User: How does a nanobody grip a surface crowded with charged side chains, where strands give way to loops and water competes for every polar group? The target is an RsmD family RNA methyltransferase from Tistrella mobilis.

Target sequence: MPRIVGGRHRGRALQAPEGRAVIRPTSERAREALFDILGHRDLRGDGEAAVRDRHVADLCCGIGALGLEALSRGAASAVFIDRDRGSLAIARANAEKLGEARNCRFASADLSRPETVTAALRNDRLFDLVLLDPPYDAPAVAEAILAGLLRSGRLASPALVTVELARGTDIVVPDALRLLDRRRYGKADLLIFGHEVPGGDEGPDTAD

Starting nanobody: EVQLVESGGGLVQAGGSLRLSCVASGITIRGKQMAWYRQPPGNERDWVATINRWNRVYADSVKGRFTVSRDNAKNTLYLQMNSLEPEDTATYYCWDNGNRIWGQGTLVTVSS

The two are predicted to dock like this:
């Protein structure tokens, strides 16, 4: 039984699909680790909180665990997008059960192509934080989402984008997204990118 | 045509150091996101380090021991590996993010 790990809904159980495997403790650990990183480091580079009062998108959202975790930790809003209408119905029910539905939007879209990602986000507000948990066996979906997200013009300045991938997976990342951190949790890697974050420690590359 | 050629691997005793090189041709590496990965014998490929125009990011297992850098005049990416341990034994690969190109790899063996 998956549950919210922190914030005002800590310990609340999330409904999962009938007949599907219960979300394993490892995925809760990865979610806890991700939000611990987001809560304890100045990843935006401006001293502002990464989650509190932020406008969030949960792309490939499944039952909504990531976006609902963000809302529990004080996010102002969350948009949930998945291709599977059954998963979205569960995500909506979970948001209603937590009393968060007023701050949520749910949309069905195929996120495997950049143009459909762009279209799905075209009329949304700017996002400060985007959470991606694409299928492990399809890292190209992550690439399509990142490309379409940038093309949509819906990332704030600064913004953070997080991606969960199978361990050791590489993806092509647009130049506009700066890798800030990559950590291993079990069989997953958690990647955190910055969009238009200030600073950086690399000046001109030097001779060795 | 983009090519990446790694070199500098070899046999080294635990505690030793090696510097790996990755010479790029067909692209200019200045400012681009590039990375080192490694594949231990019989295991899956793991991420080691990434360099982009803003910063350098390292896997926890190599933090403080490995340094990624580049020489833009030589169009070469480096991985300086210090305090080597037997678990660092692997084939090391250079990765060009923009063109999705791997090098052929260079073998590092760390003996106890």

Expert: It has to replace the water it displaces with well-placed hydrogen bonds and complementary charges, while covering whatever nonpolar surface is available. All structures and binding effects here are computed, not measured. Numbering runs sequentially along each chain, without an antibody scheme, so residues above 112 always belong to the target.

User: What does G31R+R53H+R56P+W95V do to the starting design?

Expert: Binder Gly31 in CDR1, and Arg53 and Arg56 in CDR2, only graze the target's acidic tail, while Trp95 in CDR3 rests against target Asp170. Predicted binding is improved, and this variant becomes the running best. Val95 hardly reaches Asp170 and Pro56 has no lasting contact. Binder Asn55 and Asn97 trade hydrogen bonds to the target backbone for bonds to Arg178 and Asp170, respectively. No single change can take the credit.

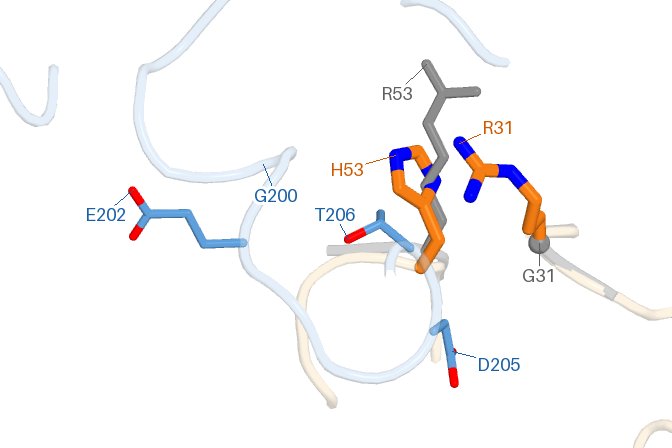
R53H and G31R near target Glu202 and Asp205, with old side chains gray, new ones orange and target residues blue. The close-ups each come from a single predicted structure, whose polar contacts are dashed; only those that persist from model to model count as bonds in the text.

User: What about R31K+N52R+N55L+G98S?

Expert: Binder Asn55 hydrogen-bonds to target Arg178, which Asn52 also brushes; Arg31 and Gly98 lightly touch Asp205 and Val172. The set is predicted to be strongly deleterious, and the nanobody cannot be placed reliably. Leucine cannot keep the side-chain bond, and Arg52 may repel Arg178.

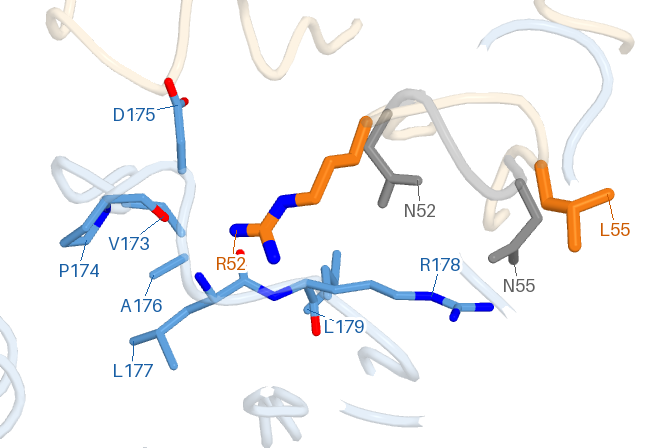
N55L and N52R laid onto the earlier design's pose, near target Arg178 and Leu179.

User: How does H53R+W54Y+V95W+G98R fare?

Expert: Binder Trp54 in CDR2 lies against target Arg178 and Gly200, bonding to the latter's backbone; the other three make only glancing contacts. The variant is inferior by the score. Arg98 gains a salt bridge to target Asp175, but Tyr54 loses Gly200, and the binder's framework Tyr37 lets go of Asp170. Such losses may outweigh the gains.

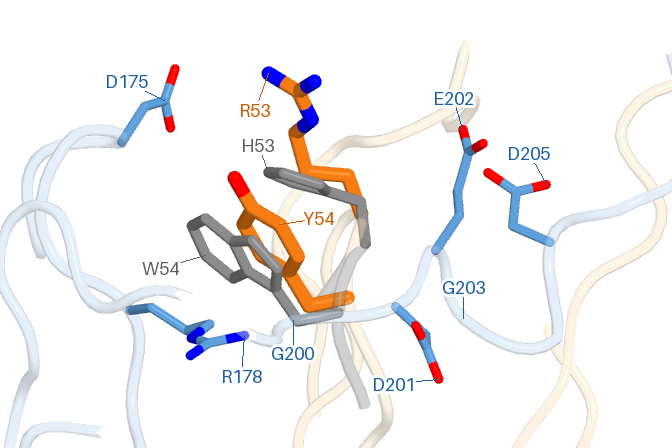
W54Y and H53R near target Arg178, Gly200 and Gly203.

User: And T50I+G98P?

Expert: Binder Thr50 in CDR2 sits against target Leu179, and Gly98 in CDR3 skims Val172. Predicted binding is sharply reduced, with no dependable docking arrangement. Isoleucine may crowd the target strand, or proline may restrict the shape of CDR3.

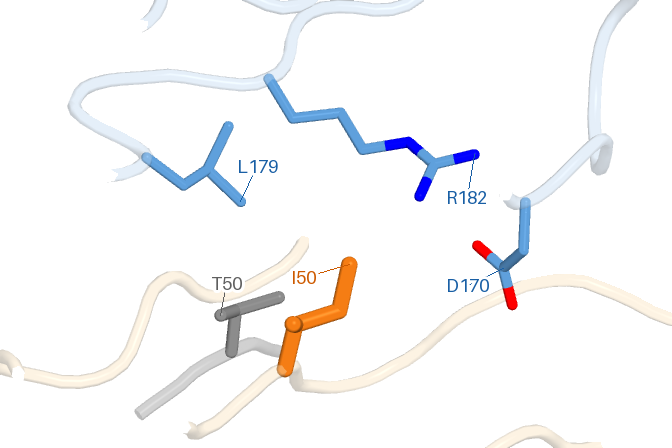
T50I near target Asp170, Leu179 and Arg182.

User: What happens with Q33E+N52T+H53Y+W54G?

Expert: Binder Gln33 in CDR1 brushes target Val173 and Leu177. Asn52 and His53 also make light contacts, whereas Trp54 covers Arg178 and Gly200. These changes are expected to hurt badly, and the binding geometry becomes uncertain. Removing the indole ring is a plausible cause, though it is not isolated.

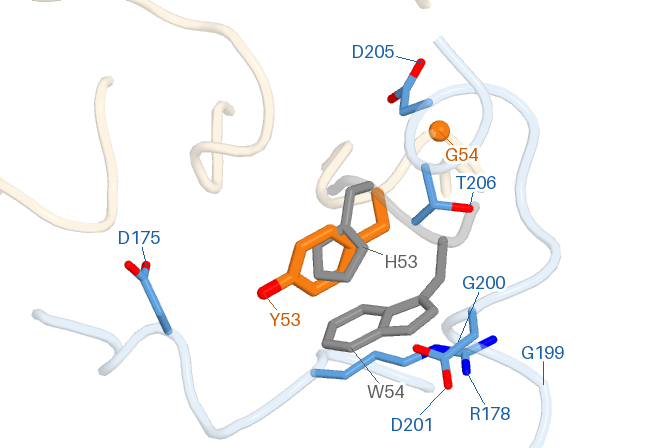
W54G and H53Y laid onto the earlier design's pose, near target Arg178, Gly200 and Asp205.

User: What is the call on H53T+R100Y?

Expert: Binder His53 grazes the target's tail, while Arg100 in CDR3 forms a salt bridge with Glu143 and leans on Val172. The pair is predicted to be very damaging, leaving no trustworthy model of the complex. Tyrosine cannot replace the positive charge facing Glu143, which may contribute.

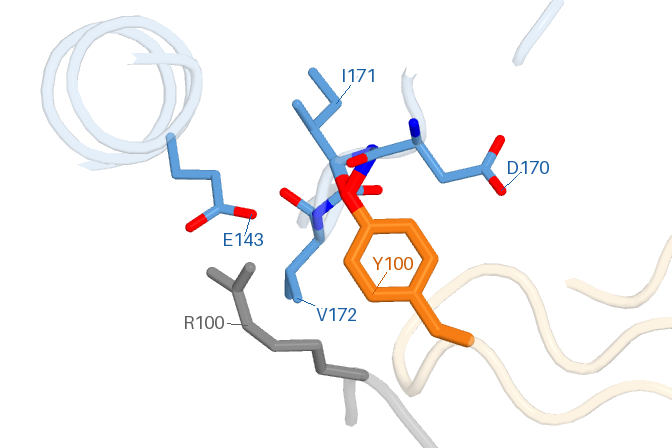
R100Y near target Glu143 and Val172.

User: What about N55G+G98R?

Expert: Binder Asn55 bonds to target Arg178, and Gly98 just reaches Val172. The pair is predicted to be beneficial and joins the running best. Neither new residue makes much contact, but binder Asn97 gains hydrogen bonds to the backbone of target Ile171 and Val173. Glycine may let CDR2 relax, while arginine may suit the acidic surroundings.

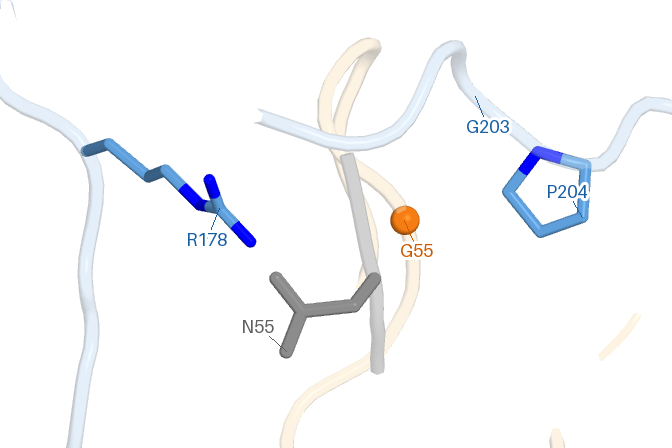
N55G near target Arg178, Gly203 and Pro204.

User: How does R30E+R31Y+T50Y+N97L compare?

Expert: Binder Arg30 pairs with target Asp205, Arg31 skims the tail, Thr50 meets Leu179, and Asn97 bonds to Asp170 and the neighbouring backbone. The variant is far inferior by the score and has no reliable placement. Leucine cannot make those side-chain bonds, and Glu30 brings negative charge toward an acidic tail; either could matter.

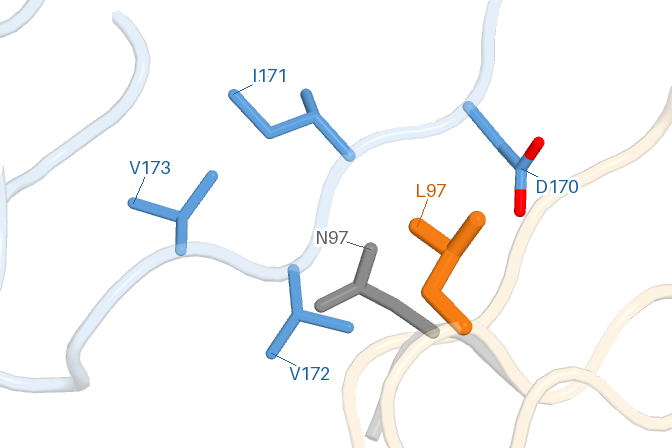
N97L near target Asp170, Ile171 and Val173.

User: And H53R+W54Y as a pair?

Expert: Binder His53 shares a backbone hydrogen bond with target Gly203, and Trp54 lies against Arg178 and Gly200. Predicted binding is reduced. Arg53 bonds to the backbone of Glu202 instead, and Tyr54 keeps the same packing partners, so the contacts do not readily explain the drop.

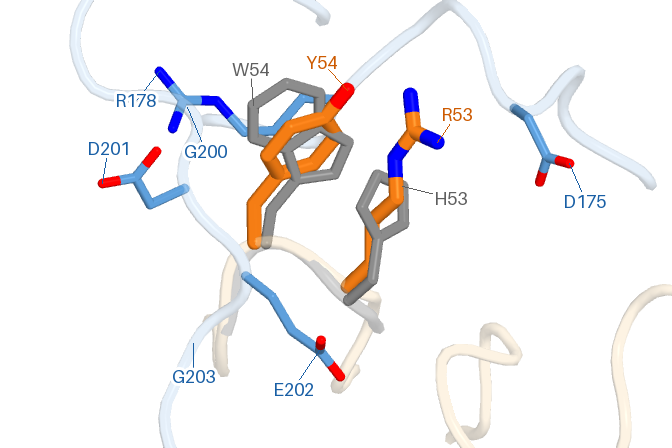
W54Y and H53R near target Arg178, Gly200, Glu202 and Gly203.

User: What does G55K do alone?

Expert: Binder Gly55 lightly touches target Gly203 and Pro204. Lysine is predicted to be strongly deleterious. It gains a backbone hydrogen bond with target Asp201, but binder Asn97 loses its bond to Val173. This position may need glycine's backbone freedom, or may disfavor a long cation near target Arg178.

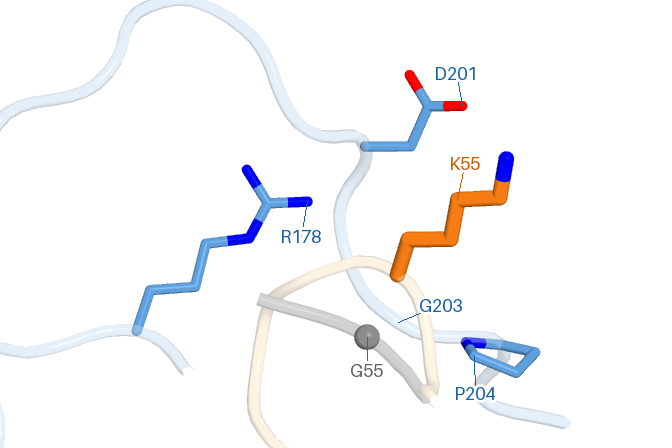
G55K near target Arg178, Asp201 and Pro204.

User: What does N97S do?

Expert: Binder Asn97 hydrogen-bonds to target Asp170 and the backbone of Ile171 and Val173. Predicted binding is greatly improved, and the change enters the running best. Ser97 keeps the Asp170 bond, while binder Gln33 takes over the backbone bonds and settles against Val173. The shorter side chain probably makes room for Gln33, which seems to outweigh the packing lost by binder Thr50 and Arg100.

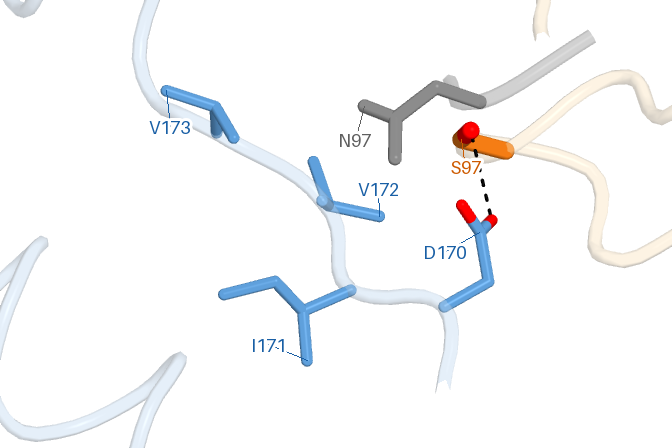
N97S near target Asp170, Ile171 and Val173.

User: How about W54R+R100G?

Expert: Binder Trp54 now bonds to the backbone of target Asp175 and Leu177 and nestles among Leu177, Arg178, Gly200 and Asp201. Arg100 still pairs with Glu143. The changes are expected to hurt severely, and no convincing complex emerges. Likely causes are a cation replacing the ring beside Arg178 and the missing salt bridge, in unknown proportion.

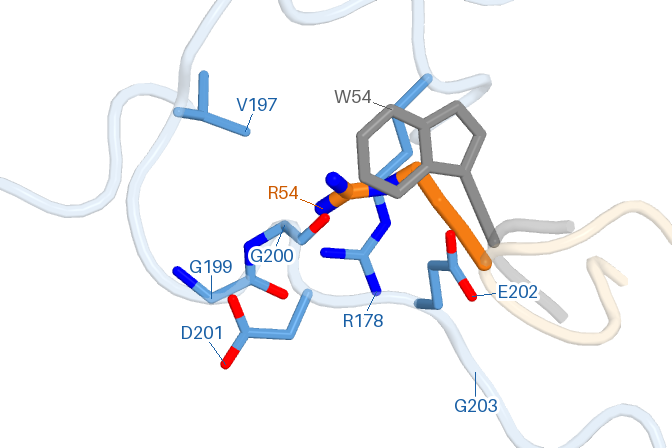
W54R laid onto the earlier design's pose, near target Arg178, Gly200 and Asp201.

User: What comes of V57P+V95I?

Expert: Binder Val57 in CDR2 rests on target Leu179, and Val95 grazes Asp170. Predicted binding is greatly reduced. Both replacements keep those contacts, yet binder His53 and Trp54 lose bonds to the backbone of Asp175 and Leu177, respectively. Proline's rigidity or isoleucine's extra bulk may shift how CDR2 sits.

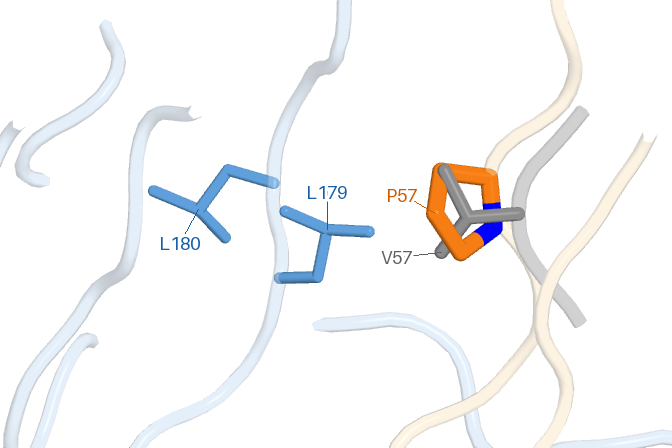
V57P near target Leu179 and Leu180.

User: And R31S+H53R+W54Y+G55N?

Expert: Binder Arg31 and Gly55 skim the tail, while His53 and Trp54 hold the target loop around Asp175. This variant is inferior by the score. Ser31, Arg53 and Asn55 add hydrogen bonds to the tail, but Tyr54 lacks tryptophan's contacts with Leu177. Bonds to a probably mobile tail may be poor compensation.

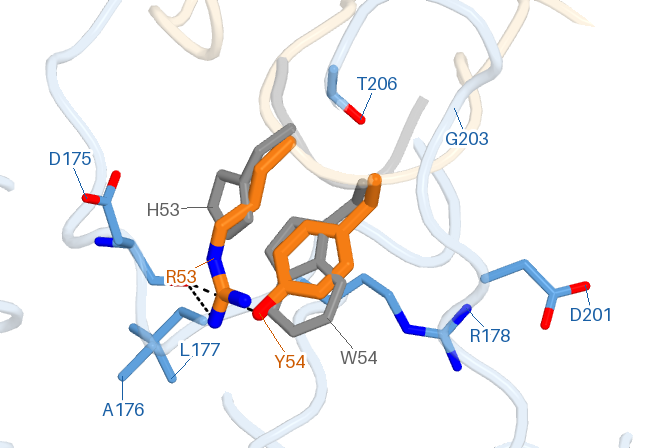
W54Y and H53R near target Asp175, Leu177, Arg178 and Thr206.

User: What is predicted for Q33W?

Expert: Binder Gln33 bonds to the backbone of target Ile171 and Val173. Tryptophan is predicted to be damaging. It lies against Val173 and Leu179, but glutamine's bonds disappear, as do those from binder His53 and Trp54 to the loop around Asp175. Added nonpolar contact apparently does not repay the lost backbone recognition.

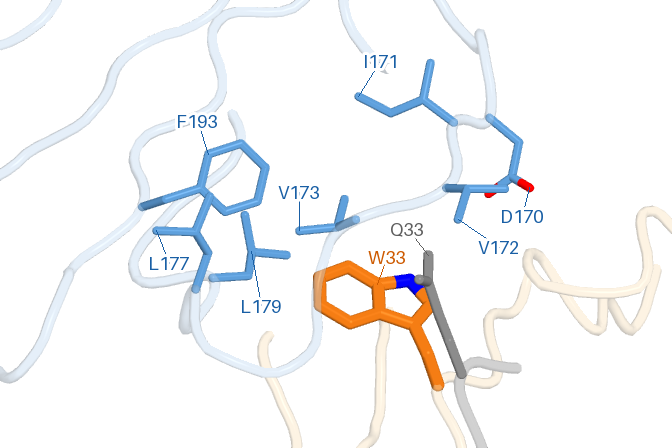
Q33W near target Ile171, Val173 and Leu179.

User: How does R30E+S97G fare?

Expert: Binder Arg30 now has no persistent partner, and Ser97 bonds to target Asp170. The pair is predicted to be highly deleterious. Gly97 loses that bond, and binder Gln33, His53 and Trp54 each give up hydrogen bonding to part of the target backbone. Serine may organize this network, although Glu30, which also lacks a steady contact, could repel the acidic tail from a distance.

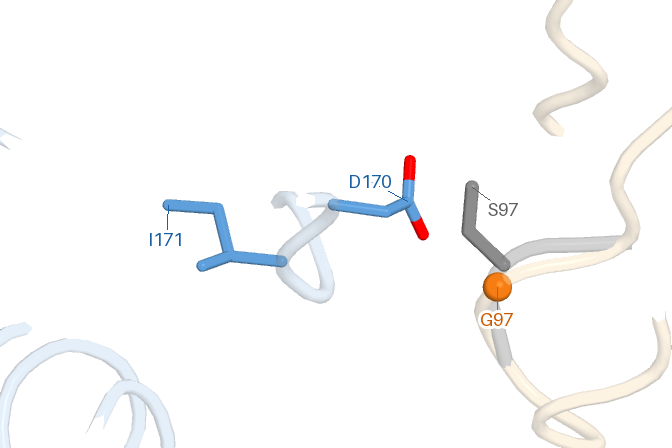
S97G near target Asp170 and Ile171.

User: What about S97K?

Expert: This replaces the binder's small hydroxyl side chain facing target Asp170. Predicted binding is sharply reduced, and the nanobody's position becomes uncertain. Lysine could in principle pair with aspartate, but it is probably too long here, consistent with serine outperforming asparagine.

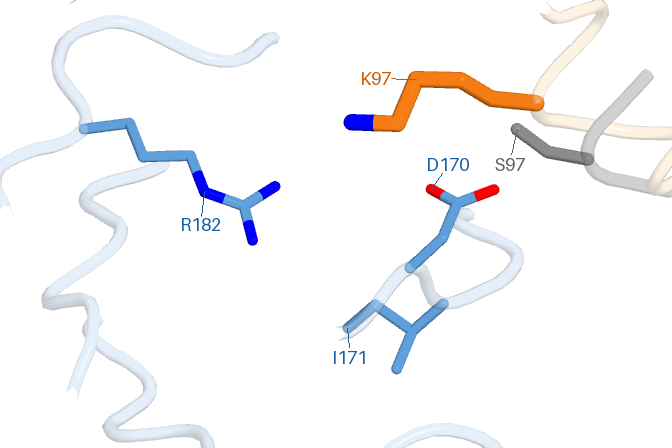
S97K near target Asp170, Ile171 and Arg182.

User: Which design is best overall?

Expert: The one carrying G31R+R53H+N55G+R56P+W95V+N97S+G98R. Its predicted binding is greatly improved over the start, and its interface is modelled with confidence.

Final sequence: EVQLVESGGGLVQAGGSLRLSCVASGITIRRKQMAWYRQPPGNERDWVATINHWGPVYADSVKGRFTVSRDNAKNTLYLQMNSLEPEDTATYYCVDSRNRIWGQGTLVTVSS

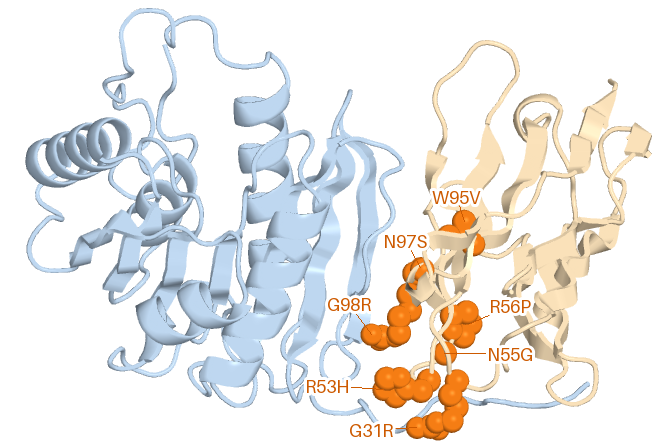
The whole final complex, with the target pale blue, the binder pale orange and side chains that differ from the start as orange spheres.

User: What does this target want from a binder?

Expert: The predictions favor close hydrogen bonding along the target loop from Asp170 to Leu177. On the binder, that means a small polar Ser97 for Asp170, the Gln33 amide for the backbone of Ile171 and Val173, and His53 with the broad aromatic Trp54 around Asp175 and Leu177. Glycine suits neighbouring position 55, and Val57 covers target Leu179. Single changes support the choices at 33, 55 and 97; the others are inferred from combined changes and contacts.

Complementary charges surround this core: binder Arg98 meets target Asp175, Arg100 meets Glu143, and Arg70 meets Asp205. In the unvaried framework, Asp46 pairs with target Arg167 and Arg184, and Asp60 with Arg183, while Tyr37 covers Gly168 to Asp170 and Trp47 rests on Arg182.

The predictions disfavor lysine at binder positions 55 and 97, tryptophan at 33, and combinations that replace Trp54 or Arg100 or put proline at 57 or 98. They also argue against trading hydrogen bonds to the central loop for extra bulk or more contact with the acidic tail.